# Supplementary Note: Stepwise Mutation of a Nanobody Against a CheY-like Receiver Protein

The target is the putative response regulator receiver (CheY-like protein) from *Rhizobium radiobacter*.

Target sequence: MRNERHLPKKILIVEDEWLLASELARHVKGAGYEVVGPVPTTADAAERIDDDPPDAAILDVQLDGETTFSLAADLSVLGIPFFFLTGHTEKDYPQLEGRVILSKPAEVSQVLQTLANLVGDH

Starting nanobody sequence: EVQLVESGGGVVQPGGSLRLSCVASRIISRLLVVAWYRQTPGNQRDWLATIYLNGTPLYADSVKGRFTVSRDNAKNTVYLQMNSLRPEDTALYYCRDAVIDYWGQGTLVTVSS

Predicted complex (target, then binder):
Amino acid sequence: MRNERHLPKKILIVEDEWLLASELARHVKGAGYEVVGPVPTTADAAERIDDDPPDAAILDVQLDGETTFSLAADLSVLGIPFFFLTGHTEKDYPQLEGRVILSKPAEVSQVLQTLANLVGDH
Amino acid sequence: EVQLVESGGGVVQPGGSLRLSCVASRIISRLLVVAWYRQTPGNQRDWLATIYLNGTPLYADSVKGRFTVSRDNAKNTVYLQMNSLRPEDTALYYCRDAVIDYWGQGTLVTVSS
């Protein structure tokens, strides 16, 4: 039997558009998660992962001047599940083939359901 | 180099069944989000089904009702149960973990009358 004490799952958000990042964080918090970040760069994300490893992550593909694919590789090595929330497709980036992707603009309910599926919650 | 292994392929008659397995190598701590694909020569891989860590399945319309994806997390294994097989299901079947970004080598399924 699992311990009766339950801490909220921690969700890292990597998104450089401030308004979108803030809205996403608000909805994710409202669903009972703890948010790590949001952060606008892969360097900031890596620092947060070192300090406070998340239970899952939401990644934009394209940030200002970089992509998140190397960060995704790091999350994979750590066994941290993630999905991409992006306006891009496999035609734009072959690295997206077979990944868990939600297309922008995504409904909040789709985002929250995908998180629940990734972290093993209902 | 290959870190996922598919098995369970073979030759069956139309209407038959097969159960495919996808097993992670010892270097993968656990499977997270596993999808099944199939491919015929000269064509792109077709997505068939996905199973999330919590056991929630998704299916392509082309296989819904005939194929069932499931997982046994204690064995770090994902299964694809294929029923009512048709000649059109003849293909090389792959598993992939969509988070860990590993592909298997594939297992061949041949459905012939």

All structures here are computer models, and binding effects are predictions scored from those modelled interfaces, not measurements. Residues are numbered sequentially along each chain.

## Trial 1: Y to D at position 52, N to L at position 54

Our read on Y to D at position 52 with N to L at position 54, both in CDR2: probably a large loss in affinity. In the starting design, binder Y52 packs against target V100, N117 and L118, while binder N54 hydrogen-bonds N117 and rests on N117 and G120. With both changed, the model no longer settles on an interface. A likely reason is polarity: aspartate puts a charge where an aromatic ring met a partly greasy surface, and leucine cannot hydrogen-bond N117 through its side chain. The two effects are not separated. The starting design remains the current lead.

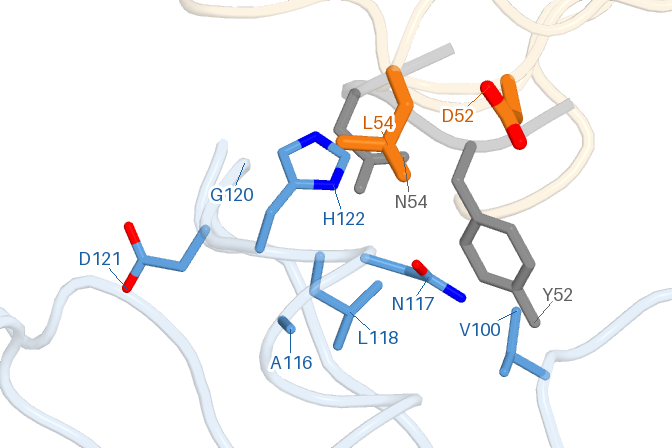
Close-up of Y to D at position 52 and N to L at position 54, with the old side chains in gray, the new ones in orange and target residues V100, A116, N117, L118, G120, D121 and H122 in blue. Dashes in these pictures mark polar contacts in a single prediction; some don't hold up in repeat predictions, and the text doesn't count them.

## Trial 2: A to N at position 98, I to R at position 100

Per the model, A to N at position 98 with I to R at position 100, both in CDR3, probably lowers affinity for the target by a wide margin. Binder A98 lies against target R99 and hydrogen-bonds it through its backbone; binder I100 makes only slight contact with target S76. The double mutant yields no interface the model trusts. Both new side chains are larger and more polar than the ones they replace, which may disturb this stretch of the loop, but the pair does not show which one matters. The starting design stays in the lead.

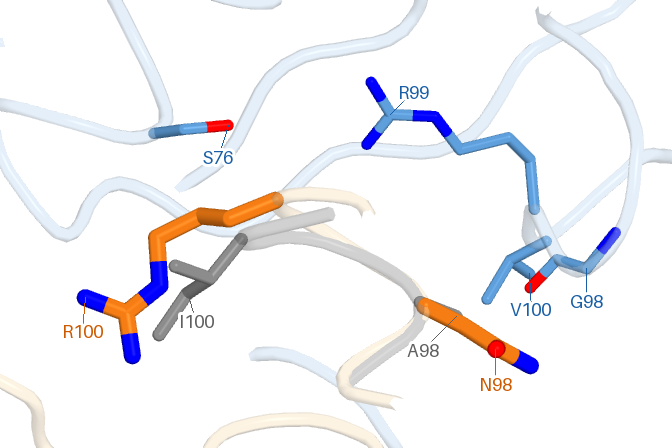
Close-up of A to N at position 98 and I to R at position 100, laid onto the earlier design's pose, with target residues S76, G98, R99 and V100.

## Trial 3: L to Y at position 53

Variant L to Y at position 53, in CDR2: predicted affinity, a large loss. Binder L53 only grazes target N117 and L118, so there is little contact to forfeit, yet the modelled interface falls apart. The contacts do not explain so large an effect. Tyrosine is bulkier than leucine, and the starting arrangement may have no room for it. The lead is unchanged.

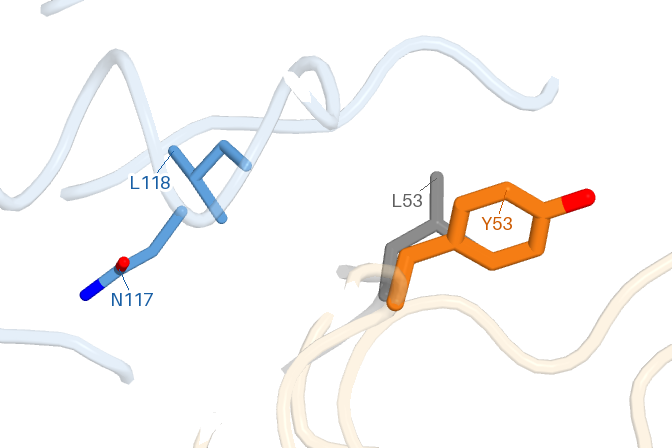
Close-up of L to Y at position 53, laid onto the earlier design's pose, with target residues N117 and L118.

## Trial 4: A to G at position 98, D to P at position 101

With A to G at position 98 and D to P at position 101 tried together in CDR3, binding to the target drops sharply, per the model. Binder D101 forms a salt bridge with target R99, and binder A98 contacts the same arginine, partly through a backbone hydrogen bond. No reliable interface remains after the change. Proline has no charge to offer R99, which probably contributes, though the glycine at position 98 could also be at fault. The starting design is still the current lead.

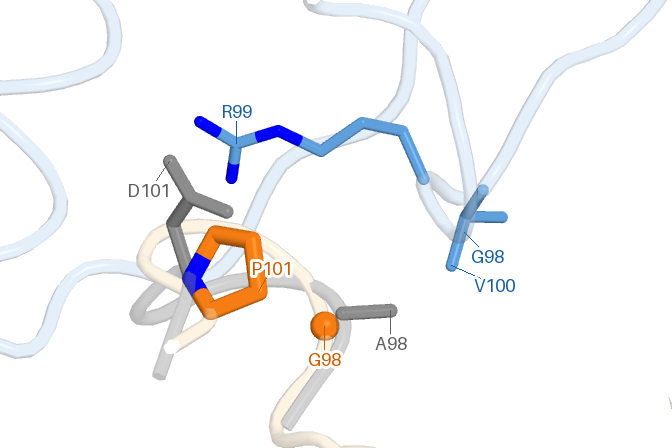
Close-up of A to G at position 98 and D to P at position 101, laid onto the earlier design's pose, with target residues G98, R99 and V100.

## Trial 5: V to L at position 99

Our read on V to L at position 99, in CDR3: probably a large loss in affinity. Binder V99 packs on target P81 and F82, and its backbone hydrogen-bonds S76 and R99. Leucine is just as greasy, but the model finds no dependable interface with it. Since polarity barely changes, the likelier problem is size: the extra carbon may not fit where valine sits. The lead does not move.

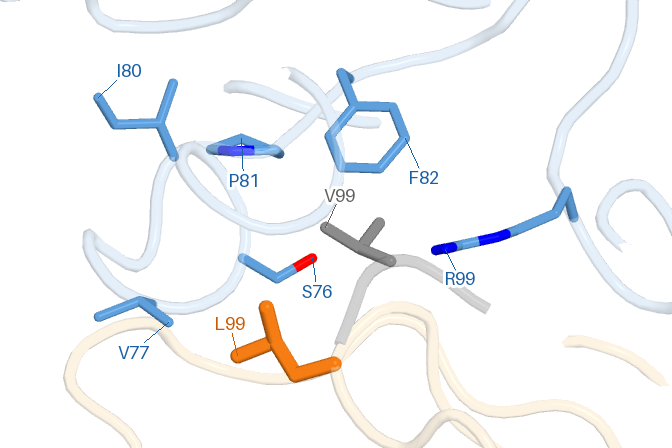
Close-up of V to L at position 99, laid onto the earlier design's pose, with target residues S76, V77, I80, P81, F82 and R99.

## Trial 6: L to Q at position 32, I to F at position 100

Per the model, L to Q at position 32 in CDR1 with I to F at position 100 in CDR3 probably boosts affinity for the target. Binder L32 packs on target G79 and P81; Q32 keeps only P81. Binder I100 barely meets S76, whereas F100 packs on S76, G79, I80 and P81. Elsewhere, Y52 gives up its packing on L118 and V99 its backbone hydrogen bond to S76. The broad aromatic ring covering more of this mostly nonpolar patch is a plausible source of the gain, but the two mutations arrive together and neither can be credited alone. Q32 and F100 are both carried forward in the new current lead.

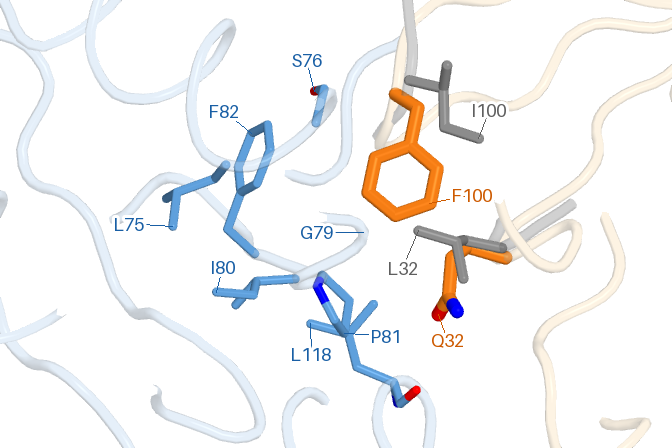
Close-up of L to Q at position 32 and I to F at position 100, with target residues L75, S76, G79, I80, P81, F82 and L118.

## Trial 7: V to S at position 99, D to Y at position 101

Variant V to S at position 99 with D to Y at position 101, both in CDR3: predicted affinity, a large loss. In the current lead, binder V99 packs on target P81 and F82 and hydrogen-bonds R99 through its backbone, while binder D101 packs on R99. The double mutant leaves the model without a convincing interface. Serine is smaller and more polar than valine, and tyrosine lacks aspartate's negative charge facing R99; either change could hurt, and the trial does not tell them apart. The lead with Q32 and F100 stands.

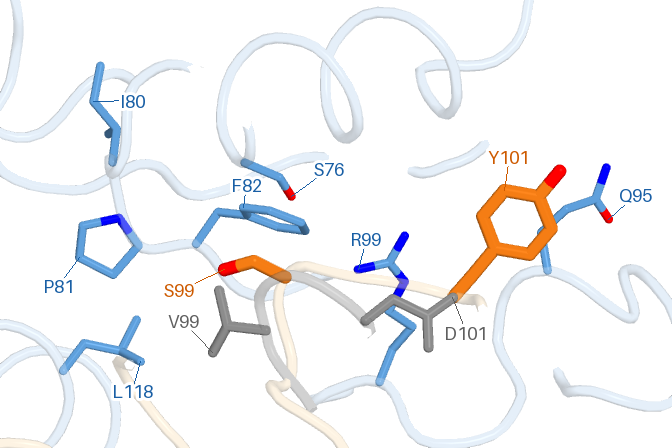
Close-up of V to S at position 99 and D to Y at position 101, with target residues S76, I80, P81, F82, Q95, R99 and L118.

## Trial 8: T to E at position 56

With T to E at position 56 in CDR2, binding to the target holds steady, per the model. Binder T56 has only a light touch on target N117, and E56 has no lasting contact at all. Having so little at stake probably explains why even a new negative charge makes no clear difference. The mutation is not carried forward.

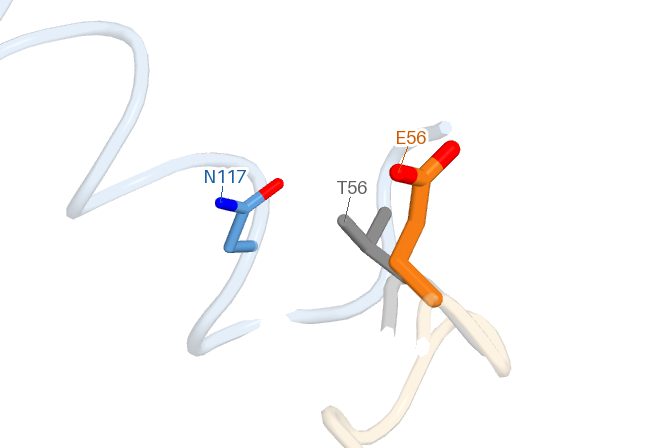
Close-up of T to E at position 56, with target residue N117.

## Trial 9: T to E at position 56, L to Q at position 58

Our read on T to E at position 56 with L to Q at position 58, both in CDR2: probably no real difference in affinity. Binder T56 again trades its faint contact with target N117 for none. Binder L58 has no steady contact with the target, and neither does Q58. The likely reading is that both side chains lie outside the working part of the interface. The current lead is kept.

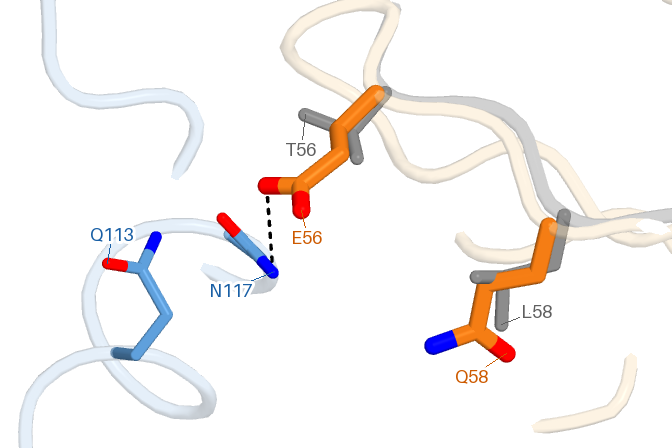
Close-up of T to E at position 56 and L to Q at position 58, with target residues Q113 and N117.

## Trial 10: Q to G at position 32

Per the model, Q to G at position 32, in CDR1, probably lowers affinity for the target by a wide margin. In the current lead, binder Q32 packs on target P81. Glycine has no side chain to do so, and the modelled interface is lost. Losing one packing contact seems a modest cause for so large a drop, so the contacts may not tell the whole story. Q32 stays.

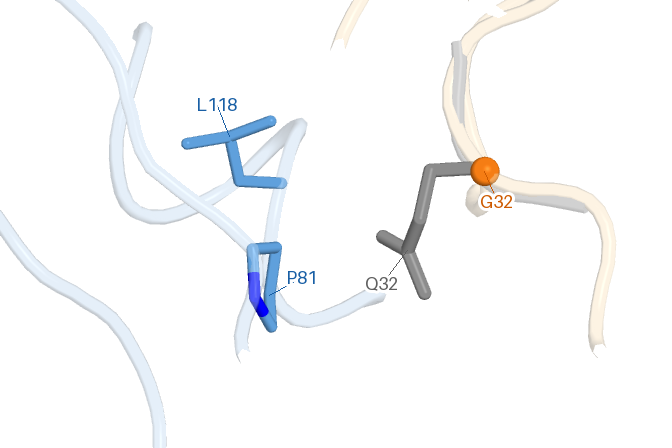
Close-up of Q to G at position 32, laid onto the earlier design's pose, with target residues P81 and L118.

## Trial 11: Q to F at position 32, V to F at position 99

Variant Q to F at position 32 in CDR1 with V to F at position 99 in CDR3: predicted affinity, a large loss. Binder Q32 and binder V99 both pack on target P81, and V99 also reaches F82 and hydrogen-bonds R99 through its backbone. With two phenylalanines, the model cannot place the binder with confidence. Crowding is a reasonable suspicion, as both rings are bulkier than the side chains they replace, but the share of each is unknown. The lead is unchanged.

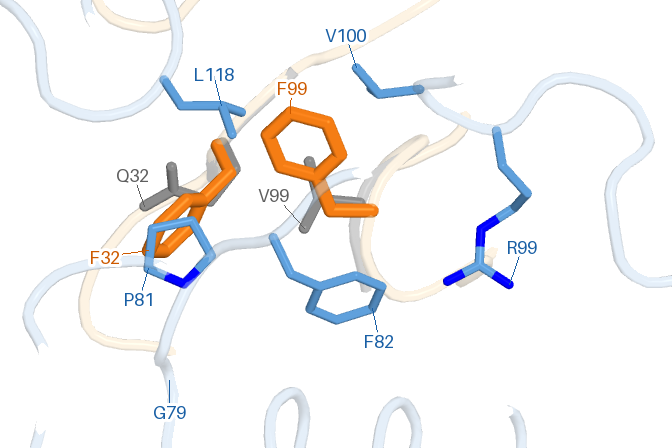
Close-up of Q to F at position 32 and V to F at position 99, laid onto the earlier design's pose, with target residues G79, P81, F82, R99, V100 and L118.

## Trial 12: A to S at position 98, F to L at position 100

With A to S at position 98 and F to L at position 100 tried together in CDR3, binding to the target drops, per the model. Binder S98 keeps the backbone hydrogen bond to target R99 and adds one from its side chain to the backbone of G98. Binder L100, however, only brushes S76 and G79, where F100 packed on S76, G79, I80 and P81. Several CDR1 and CDR2 contacts also shift, some gained and some lost. The smaller, nonaromatic leucine probably covers the patch less well, though the pairing leaves this unproven. A98 and F100 remain in the lead.

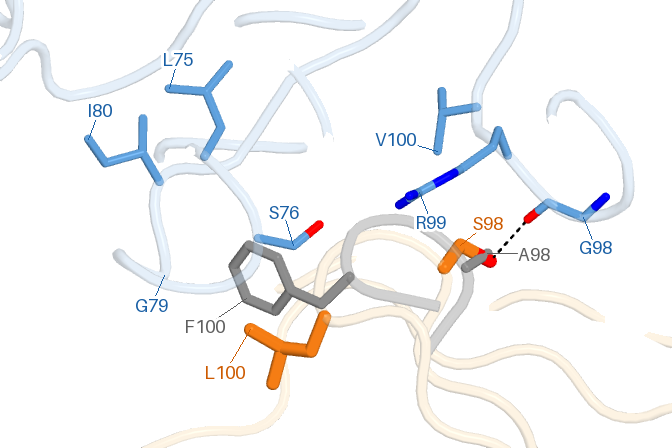
Close-up of A to S at position 98 and F to L at position 100, with target residues L75, S76, G79, I80, G98, R99 and V100.

## Trial 13: D to E at position 101

Our read on D to E at position 101, in CDR3: probably a large loss in affinity. Binder D101 packs on target R99, its opposite in charge. Glutamate keeps the negative charge, yet the model finds no trustworthy interface. Charge alone therefore seems insufficient; the longer side chain may not suit the space. D101 is retained.

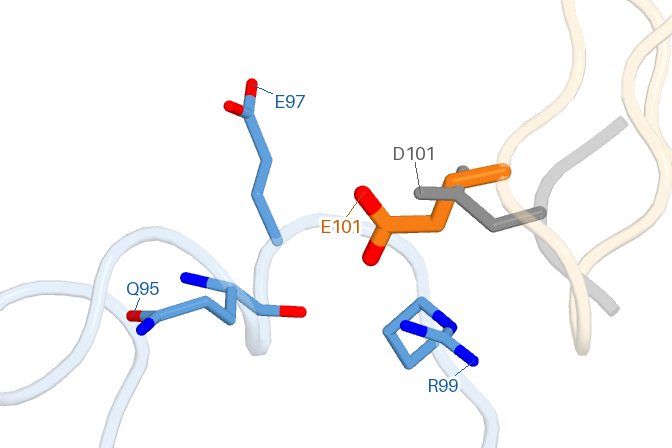
Close-up of D to E at position 101, laid onto the earlier design's pose, with target residues Q95, E97 and R99.

## Trial 14: L to Y at position 53, A to S at position 98

Per the model, L to Y at position 53 in CDR2 with A to S at position 98 in CDR3 probably boosts affinity for the target. Binder L53 packs on target V119 and G120; Y53 instead packs on L118 and pairs with N117 backbone to backbone. Binder S98 keeps its backbone hydrogen bond to R99 and adds a side-chain one to the backbone of G98. The side chain of Q32 also gains a hydrogen bond to the backbone of L118. The extra hydrogen bonding plausibly helps, but credit cannot be divided. Y53 was predicted to be harmful alone in the starting design, so its effect may depend on its surroundings. Y53 and S98 join Q32 and F100 in the new current lead.

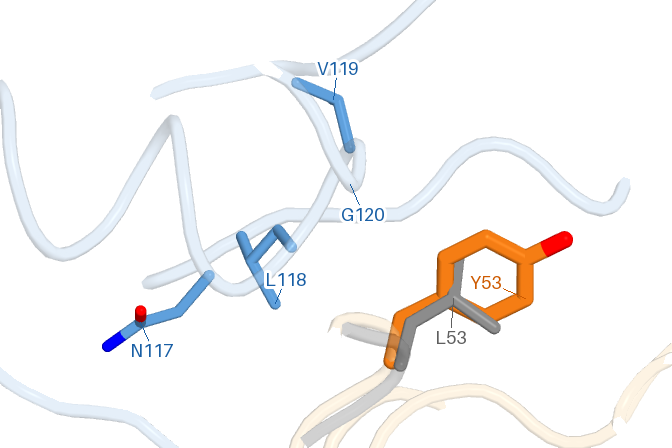
Close-up of L to Y at position 53, with target residues N117, L118, V119 and G120.

## Trial 15: R to T at position 30, S to G at position 98

Variant R to T at position 30 in CDR1 with S to G at position 98 in CDR3: predicted affinity, a large loss. Binder R30 has no steady target contact, while binder S98 hydrogen-bonds the backbone of target G98 with its side chain and R99 with its backbone. The modelled interface does not survive. Glycine cannot supply the side-chain hydrogen bond, a likely contributor, although the change at position 30 is not excluded. The lead keeps R30 and S98.

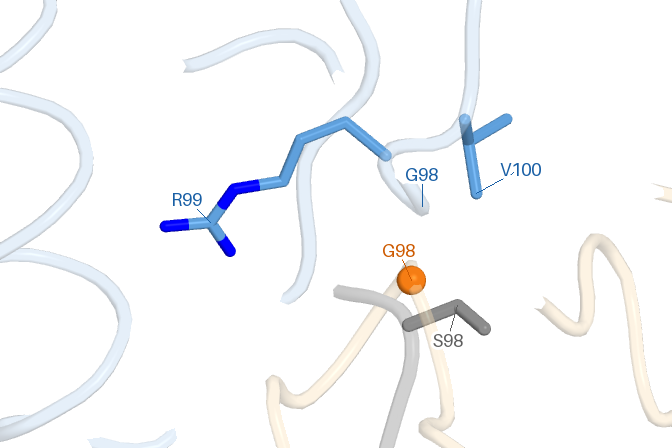
Close-up of S to G at position 98, with target residues G98, R99 and V100.

## Trial 16: N to F at position 54

With N to F at position 54 in CDR2, binding to the target drops, per the model. Binder N54 packs on target N117 and hydrogen-bonds it through both side chain and backbone. F54 keeps the backbone bond and spreads over N117, L118, V119 and G120, but its side chain cannot hydrogen-bond N117. Neighboring Y53 also loses its backbone pairing with N117 and its packing on L118. The added greasy contact probably does not repay the lost polar ones. N54 stays in the lead.

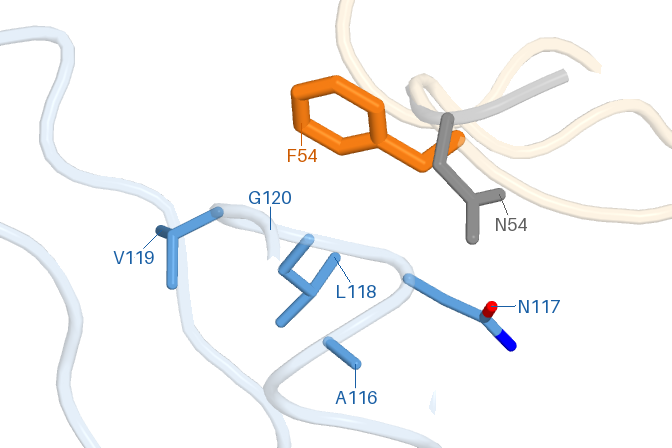
Close-up of N to F at position 54, with target residues A116, N117, L118, V119 and G120.

## Trial 17: V to S at position 33

Our read on V to S at position 33, in CDR1: probably a gain in affinity. Binder V33 packs on target V100, while S33 merely skims L118, so the position itself loses contact. Around it, Q32 gains packing on L118 and the side chain of N54 gains a hydrogen bond to the backbone of A116, while S98 loses its side-chain bond to the backbone of G98. The smaller serine may let its neighbors settle better, but the contacts explain the gain only in part. S33 is carried forward in the new current lead.

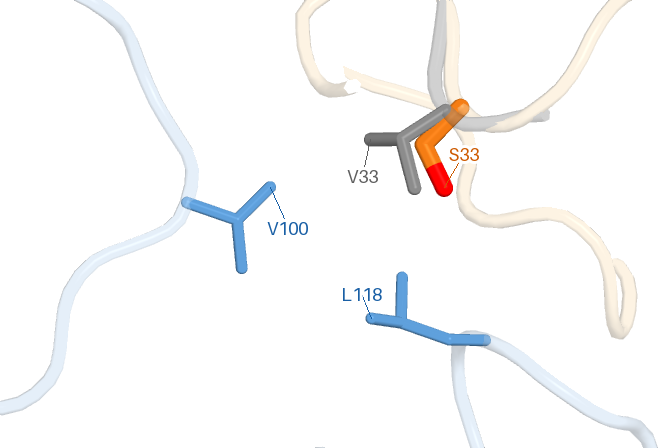
Close-up of V to S at position 33, with target residues V100 and L118.

## Trial 18: Y to N at position 53, F to L at position 100

Per the model, Y to N at position 53 in CDR2 with F to L at position 100 in CDR3 probably lowers affinity for the target by a wide margin. Binder Y53 packs on target L118 and pairs with N117 backbone to backbone; binder F100 packs on S76, G79, I80 and P81. The model finds no stable interface for the double mutant. Both mutations remove an aromatic ring, which likely costs packing, but their contributions are not separated. Y53 and F100 stay.

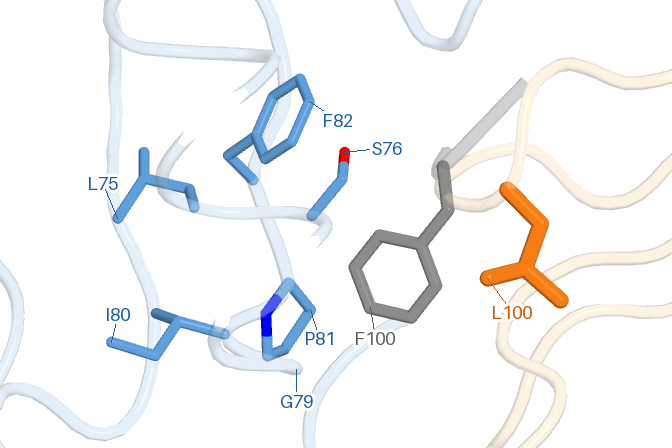
Close-up of F to L at position 100, laid onto the earlier design's pose, with target residues L75, S76, G79, I80, P81 and F82.

## The best design overall

The lead from trial 17 is the best design overall, with a predicted affinity far better than that of the start. It carries five mutations: L to Q at position 32, V to S at position 33, L to Y at position 53, A to S at position 98 and I to F at position 100.

Best design sequence: EVQLVESGGGVVQPGGSLRLSCVASRIISRLQSVAWYRQTPGNQRDWLATIYYNGTPLYADSVKGRFTVSRDNAKNTVYLQMNSLRPEDTALYYCRDSVFDYWGQGTLVTVSS

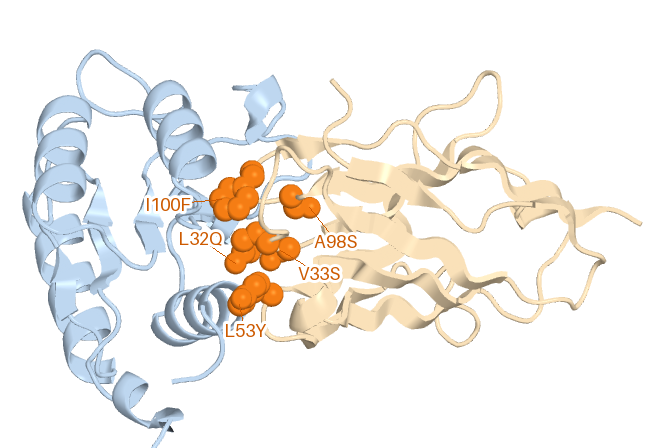
The whole complex of the best design, with the target in pale blue, the binder in pale orange and the side chains that differ from the start as orange spheres.

## What this target wants from a binder

The predictions favor a binder that serves three neighboring areas of the target. The first is the patch formed by S76, G79, I80, P81 and F82. Here they favor an aromatic side chain at position 100: phenylalanine arrives with a gain, and both trials replacing it with leucine fare worse, though always alongside another mutation. Position 99 appears to need valine. Leucine alone fails, and serine and phenylalanine fail in pairs, so both larger and smaller replacements look risky.

The second area is target R99. Aspartate at position 101 suits its positive charge, and even glutamate is predicted to do badly, so length seems to matter as well as charge. Position 98, beside it, seems to prefer a small residue with a side chain: serine is in the best design, while glycine and asparagine appear only in losing pairs.

The third area is the stretch around N117 and L118. Asparagine at position 54 offers hydrogen bonds that phenylalanine does not replace. Tyrosine at position 53 is favored in the later designs but not in the starting one, a reminder to retest a mutation when its surroundings change. Glutamine at position 32 touches both P81 and L118, and removing its side chain is predicted to be costly. Serine at position 33 helps for reasons the contacts only partly show.

Positions 56 and 58 appear tolerant and offer little leverage. The predictions advise against trading hydrogen bonds for greasy bulk near N117, or altering the size of the side chains at positions 99 and 101.